# Exploring a nanobody's interface with an AbrB family regulator

The target was an AbrB family transcriptional regulator from an unclassified Thermococcus.

Target sequence: METKEPLAKFHANINVKGQLVIPKKDREVLGLERDDVVEIIVRTIEREDSRLRILGSAYVVVKLSSRGLITIPEEIRKALNITPNTVLEVLVIGFHKFNELITEKGKTVLTQLNSRPFRIITPDEEEKLLKKSTAYYSYSISES

Starting nanobody, numbered sequentially along the chain: EVQLVESGGGLVQAGGSLRLSCVASGITFDIKSAAWYRQPPGNERDWVATILGDFTQYADSVKGRFTVSRDNAKNTLYLQMNSLEPEDTATYYCWDLRSRIWGQGTLVTVSS

All structures and binding effects here are computed predictions, and experiments might show something different.

## 1. T28G+S33N

For binding to the target, T28G+S33N was predicted to be beneficial, and it became the running best. Both mutations lay in the binder's CDR1. Position 28 had no lasting target contact as either residue, while Asn33 rested against the target's helical Ala79, as serine had. The binder's Leu52 now reached Ala79 too, but neither mutation could be credited alone.

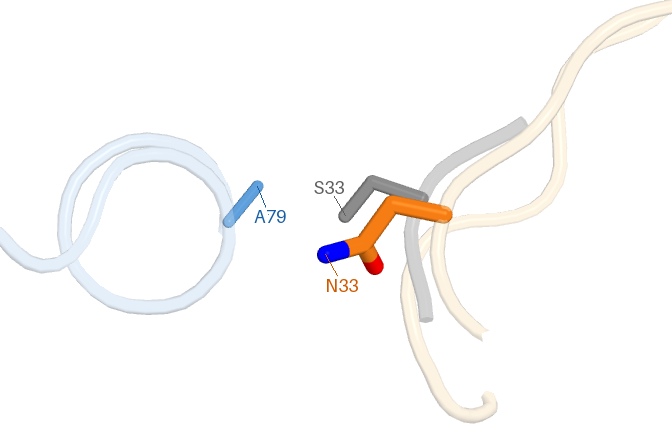
S33N beside target Ala79, with the old side chain gray, the new one orange and the target blue. These views use one predicted model apiece and draw its polar contacts as dashes; the text follows the consensus of the predictions, so the two can differ.

## 2. D30N

Consider D30N: relative to the running best, it raised predicted affinity and was carried forward. This CDR1 mutation removed a negative charge at a position that stayed clear of the target. The binder's Arg100 gained contact with target Leu55, so the benefit may have been indirect.

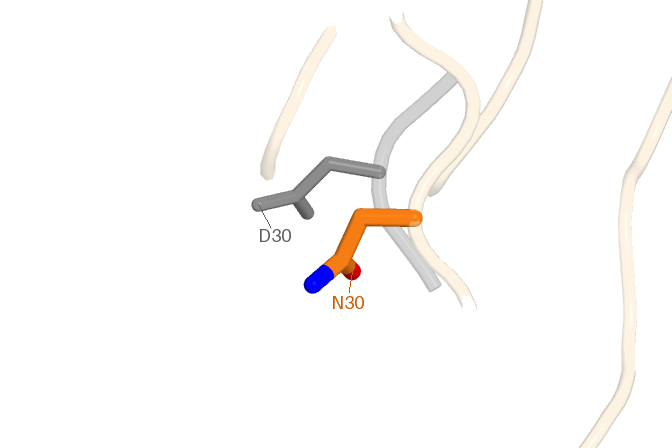
D30N, with no target residue near enough to draw.

## 3. R100E

With R100E, modelled binding deteriorated sharply. In the binder's CDR3, Arg100 had lain against target Leu55, whereas glutamate only grazed Ile54 and Leu55. The binder's Trp47 also lost target Arg119. A shorter, oppositely charged side chain probably suited this nonpolar stretch of strand less well.

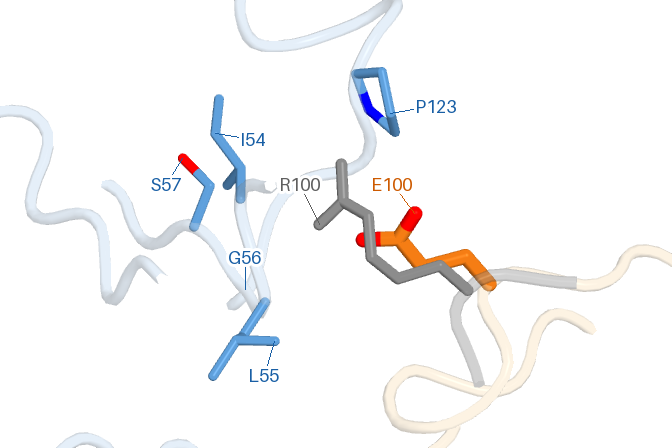
R100E near target Ile54, Leu55 and Pro123.

## 4. Y58F

When Y58F was applied, predicted binding went down. The backbone of the binder's CDR2 residue Tyr58 had hydrogen-bonded to target Arg116, and Phe58 kept no stable contact. Since the mutation removed only a side-chain hydroxyl, that group may have helped position the backbone.

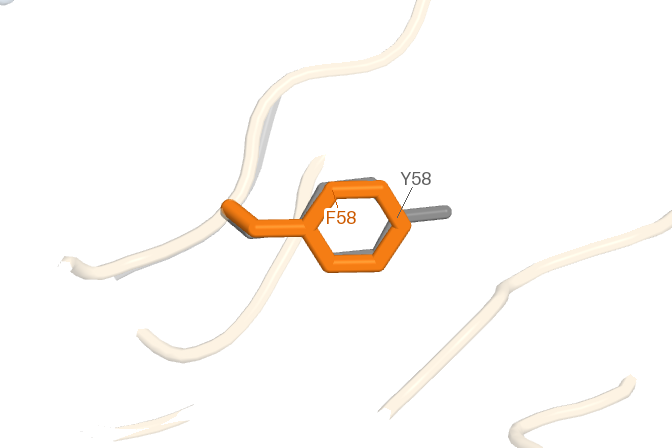
Y58F, with no target residue within drawing range.

## 5. F55H+Y58R

Variant F55H+Y58R behaved as a severely compromised binder in the predictions. In CDR2, Phe55 had touched target Glu75 and Phe118; the smaller, more polar histidine kept only Glu75. Arg58 lacked the bond to target Arg116, and binder Arg100 left target Leu55. New contacts from binder Leu52 to Glu75 and binder Gln57 to Phe118 apparently did not compensate.

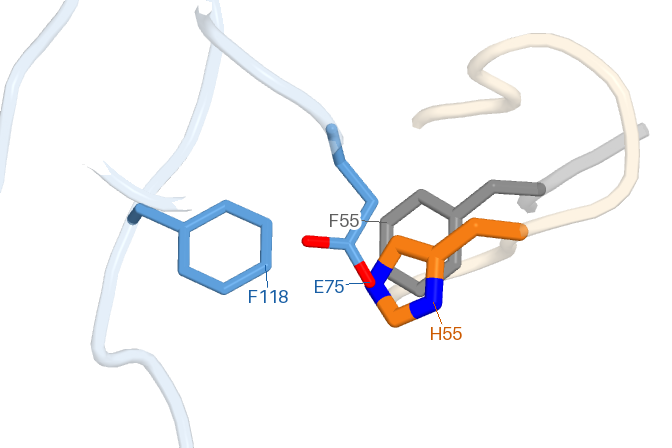
F55H beside target Glu75 and Phe118.

## 6. N33K+F55D

For target binding, N33K+F55D was predicted to be very harmful. In the running best, binder Asn33 both touched target Ala79 and hydrogen-bonded to its backbone, while Phe55 met target Phe118. The variant could not be placed reliably. Either new charge might have been unwelcome beside these nonpolar side chains.

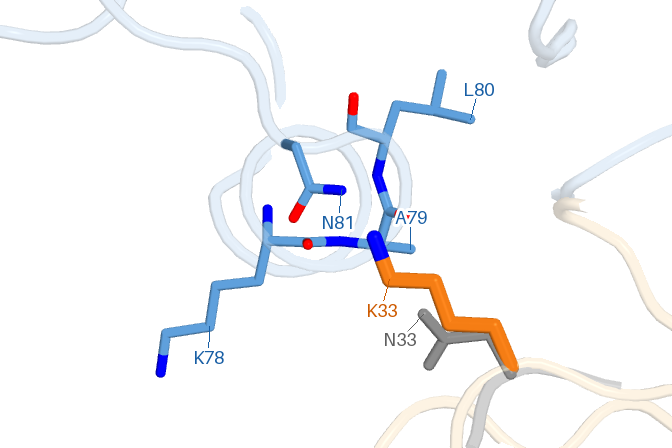
N33K overlaid on the earlier design's pose, near target Lys78, Ala79 and Leu80.

## 7. F55W+R100P

Consider F55W+R100P, which lowered computed affinity greatly and left the binding arrangement uncertain. Tryptophan enlarged the binder's ring facing target Glu75 and Phe118. Proline removed the long side chain that had reached target Leu55 and constrained the CDR3 backbone. Either change could have been responsible.

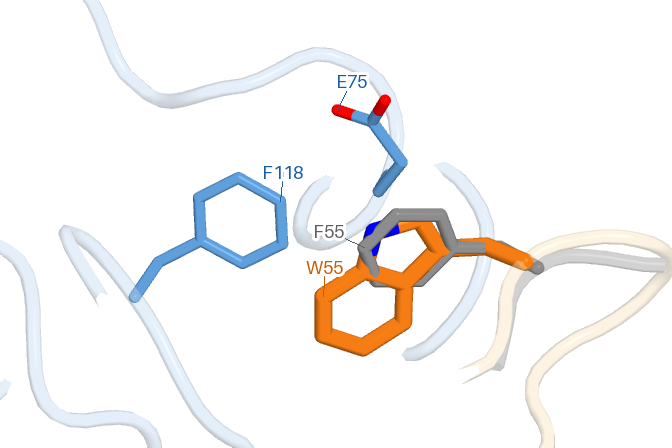
F55W superimposed on the earlier design's pose, beside target Glu75 and Phe118.

## 8. N33I

With N33I, predicted binding fell far below the running best. Isoleucine still touched target Ala79, but its side chain could not hydrogen-bond to the backbone there. Binder Leu97 also lost Ala79, and binder Trp47 lost target Arg119. This suggested that position 33 benefited from a compact polar group more than from added hydrophobicity.

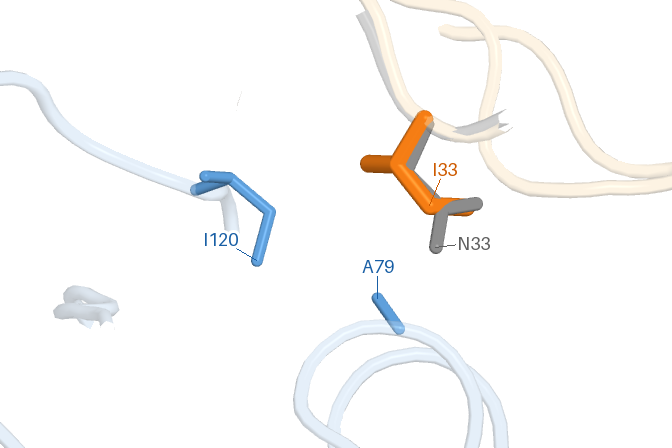
N33I near target Ala79 and Ile120.

## 9. L97W

When L97W was introduced, modelled binding dropped steeply. The binder's CDR3 residue Leu97 had nestled among target Ala79, Leu80 and Ile120, where a helix meets a strand. With tryptophan, no dependable complex emerged, plausibly because its double ring was too large for that space.

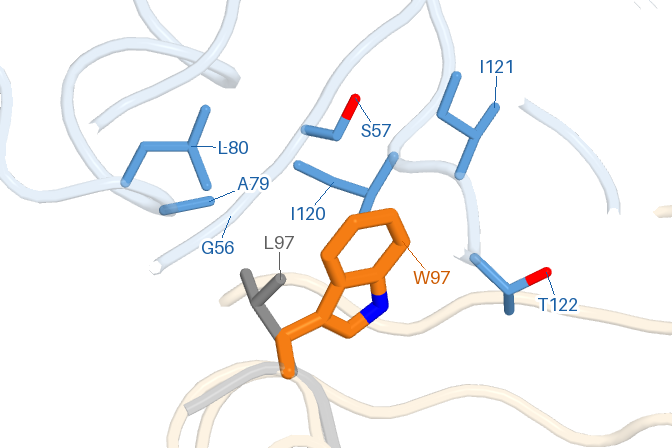
L97W laid onto the earlier design's pose, among target Ala79, Leu80 and Ile120.

## 10. L52F+R100K

Variant L52F+R100K was predicted to be a much poorer binder. In CDR2, Phe52 kept leucine's contacts with target Ala79 and Ile120. Lys100 still touched target Leu55 and added a hydrogen bond to its backbone. Binder Leu97 lost Ala79, perhaps crowded by the new ring, but the contacts did not explain so large a decline.

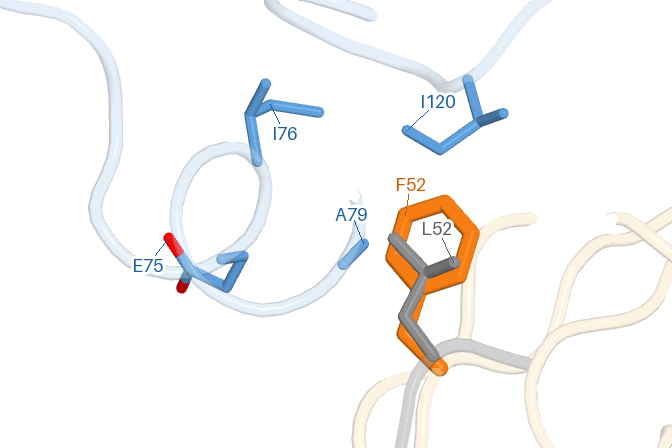
L52F near target Glu75, Ile76, Ala79 and Ile120.

## 11. F55Y

For binding to the target, F55Y was computed to be strongly detrimental. Tyrosine retained the contacts with target Glu75 and Phe118, yet binder Trp47 lost target Arg119 and binder Arg100 lost target Leu55. Accommodating the extra hydroxyl may have shifted the nanobody enough to loosen distant contacts.

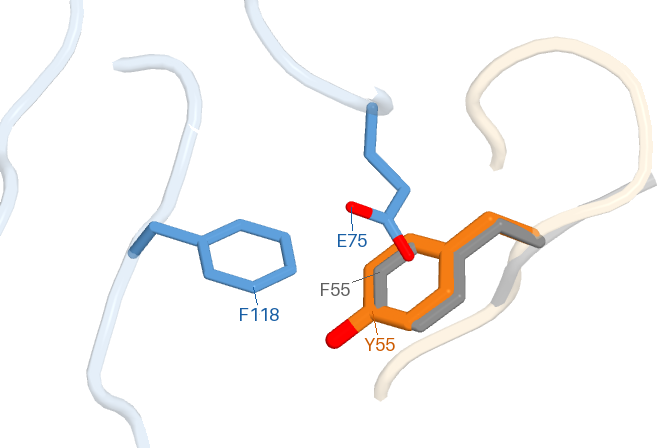
F55Y beside target Glu75 and Phe118.

## 12. L52K

Consider L52K. Predicted affinity was far lower than for the running best, and the nanobody's placement became unreliable. Binder Leu52 had bridged target Ala79 and Ile120, so lysine probably brought a charge into a hydrophobic patch, where giving up its surrounding water would be costly.

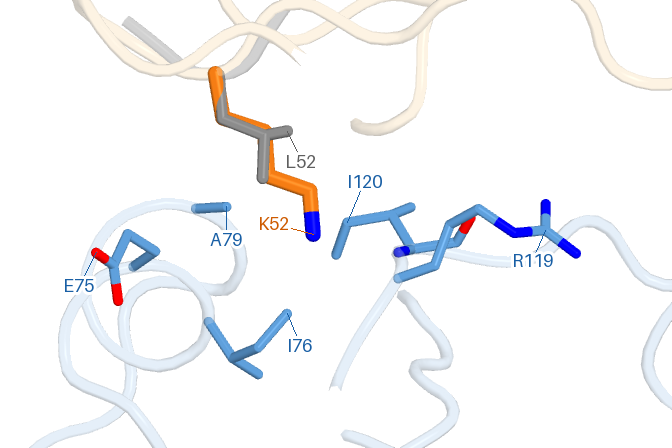
L52K overlaid on the earlier design's pose, near target Glu75, Ala79 and Ile120.

## 13. Y58A+L97K

With Y58A+L97K, computed binding deteriorated badly, and no trustworthy arrangement was found. Alanine removed the ring from the binder residue whose backbone had bonded to target Arg116. Lysine put a charge where leucine had met target Ala79, Leu80 and Ile120. Both were plausible liabilities, but their effects could not be separated.

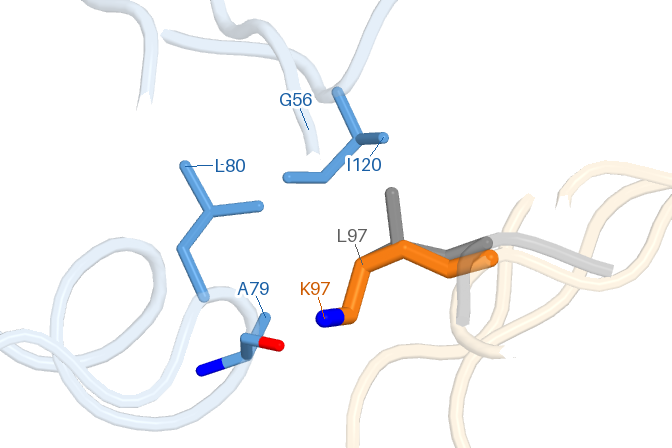
L97K placed on the earlier design's pose, near target Ala79, Leu80 and Ile120.

## 14. N33D+Q57L

When N33D+Q57L was applied, predicted binding went far down and the complex was poorly defined. Binder Asn33 and CDR2's Gln57 had hydrogen-bonded to the target backbone at Ala79 and Phe118, respectively. Neither aspartate nor leucine has a side-chain donor, so one or both amides may have been important anchors.

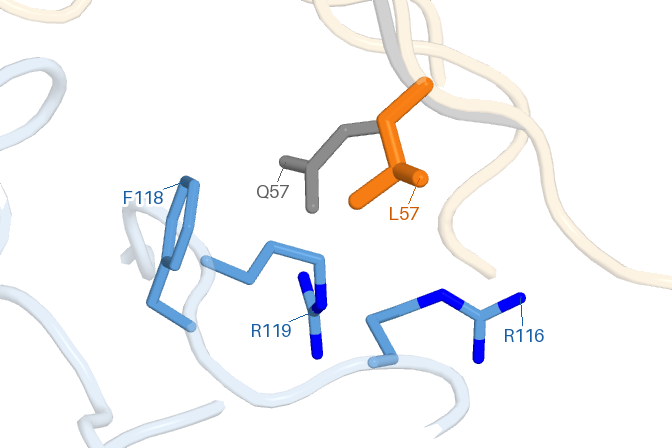
Q57L superimposed on the earlier design's pose, near target Arg116, Phe118 and Arg119.

## 15. W95T

Variant W95T behaved as a much weaker binder in the model, with no convincing placement. In the binder's CDR3, Trp95 had covered target Ile120 and Thr122. Threonine was probably too small to replace that broad surface.

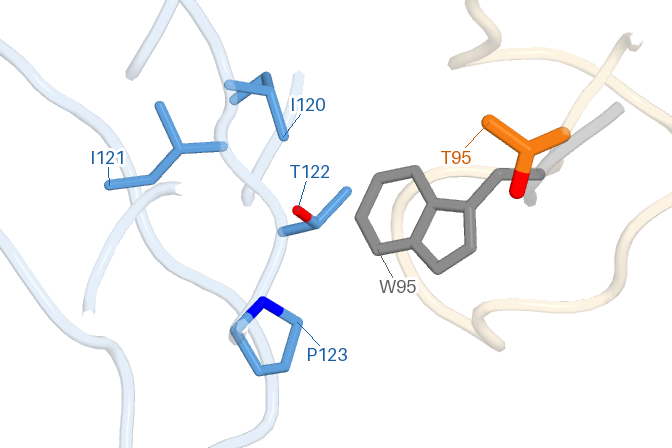
W95T near target Ile120, Ile121, Thr122 and Pro123.

## 16. N33R

For target binding, N33R was predicted to be highly damaging, and the binding geometry was left in doubt. Arginine can donate hydrogen bonds, but it was probably too long to reproduce asparagine's close fit to target Ala79. Its charge may also have been unfavorable near target Lys78.

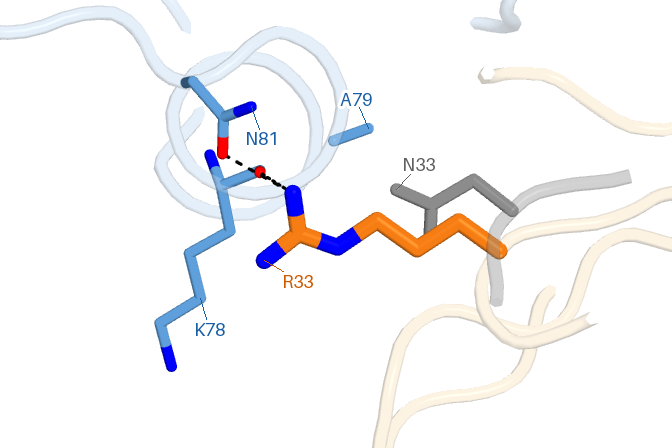
N33R beside target Lys78, Ala79 and Asn81.

## 17. L97Y

Consider L97Y, which reduced modelled affinity drastically and gave no reliable complex. Like tryptophan, tyrosine brought a large, rigid ring to the spot where leucine had met target Ala79, Leu80 and Ile120. This reinforced the inference that room was limited.

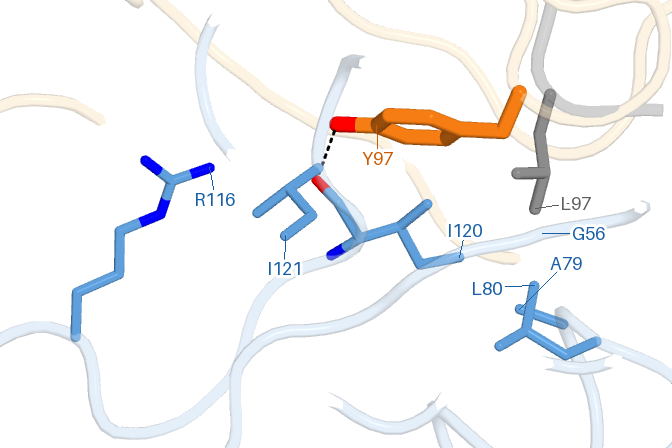
L97Y near target Ala79, Leu80 and Ile120.

## 18. L97V

With L97V, predicted binding improved over the running best, and the mutation was kept. Valine retained target Ile120 but gave up Ala79 and Leu80, so added contact did not explain the gain. A smaller nonpolar residue may have eased crowding, consistent with the poor predictions for larger ones.

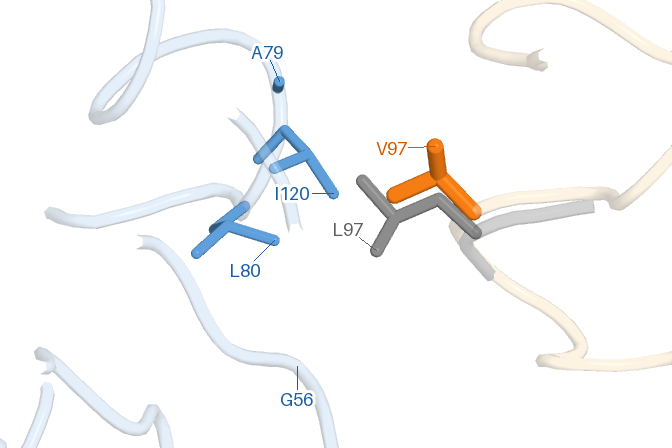
L97V near target Gly56, Ala79, Leu80 and Ile120.

## What the target wants from a binder

The best design overall carried T28G+D30N+S33N+L97V. It had a confidently modelled interface and was predicted to bind far better than the starting nanobody.

Final sequence: EVQLVESGGGLVQAGGSLRLSCVASGIGFNIKNAAWYRQPPGNERDWVATILGDFTQYADSVKGRFTVSRDNAKNTLYLQMNSLEPEDTATYYCWDVRSRIWGQGTLVTVSS

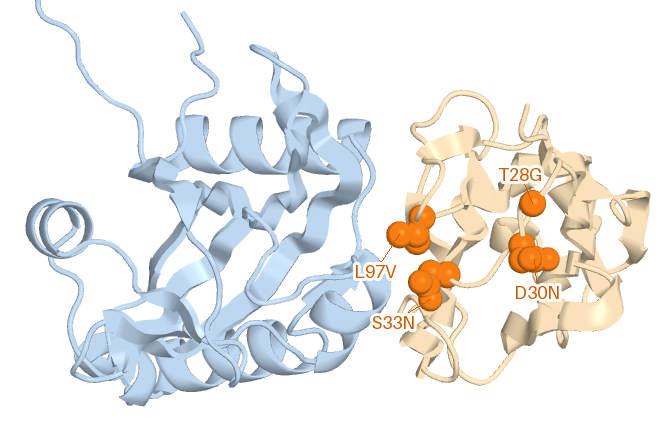
The final complex, with the target pale blue, the binder pale orange and the side chains changed from the start as orange spheres.

The predictions favored a closely fitted, nonpolar center around target Ile120, with a broad Trp95, an aliphatic Leu52 and a small Val97 on the binder. Beside target Glu75 and Phe118, they favored phenylalanine at binder position 55, even over tyrosine.

Around that center, they favored the binder's compact, polar Asn33 against target Ala79, although its hydrogen bond was absent from the final model. Binder Gln57 bonded to the backbone of target Phe118, and the backbone of binder Tyr58 bonded to target Arg116. Asparagine was preferred to aspartate at binder position 30, and arginine to glutamate at 100, which finally lay against target Pro123.

The binder's framework contributed contacts that no mutation tested directly. Tyr37 and Trp102 met target Thr122, with Tyr37 also hydrogen-bonding to Glu125, and Trp47 lay against target Arg116 and Arg119. Binder Glu44 and Asp60 formed salt bridges with target Lys128 and Arg116, respectively, though binder Lys63 placed a like charge near Arg116.

The predictions argued against large rings at binder position 97, lysine at 52, isoleucine or arginine at 33, shrinking Trp95, and exchanging phenylalanine and tyrosine at 55 or 58. Overall, they favored side chains that fitted the available space over those that simply offered more surface.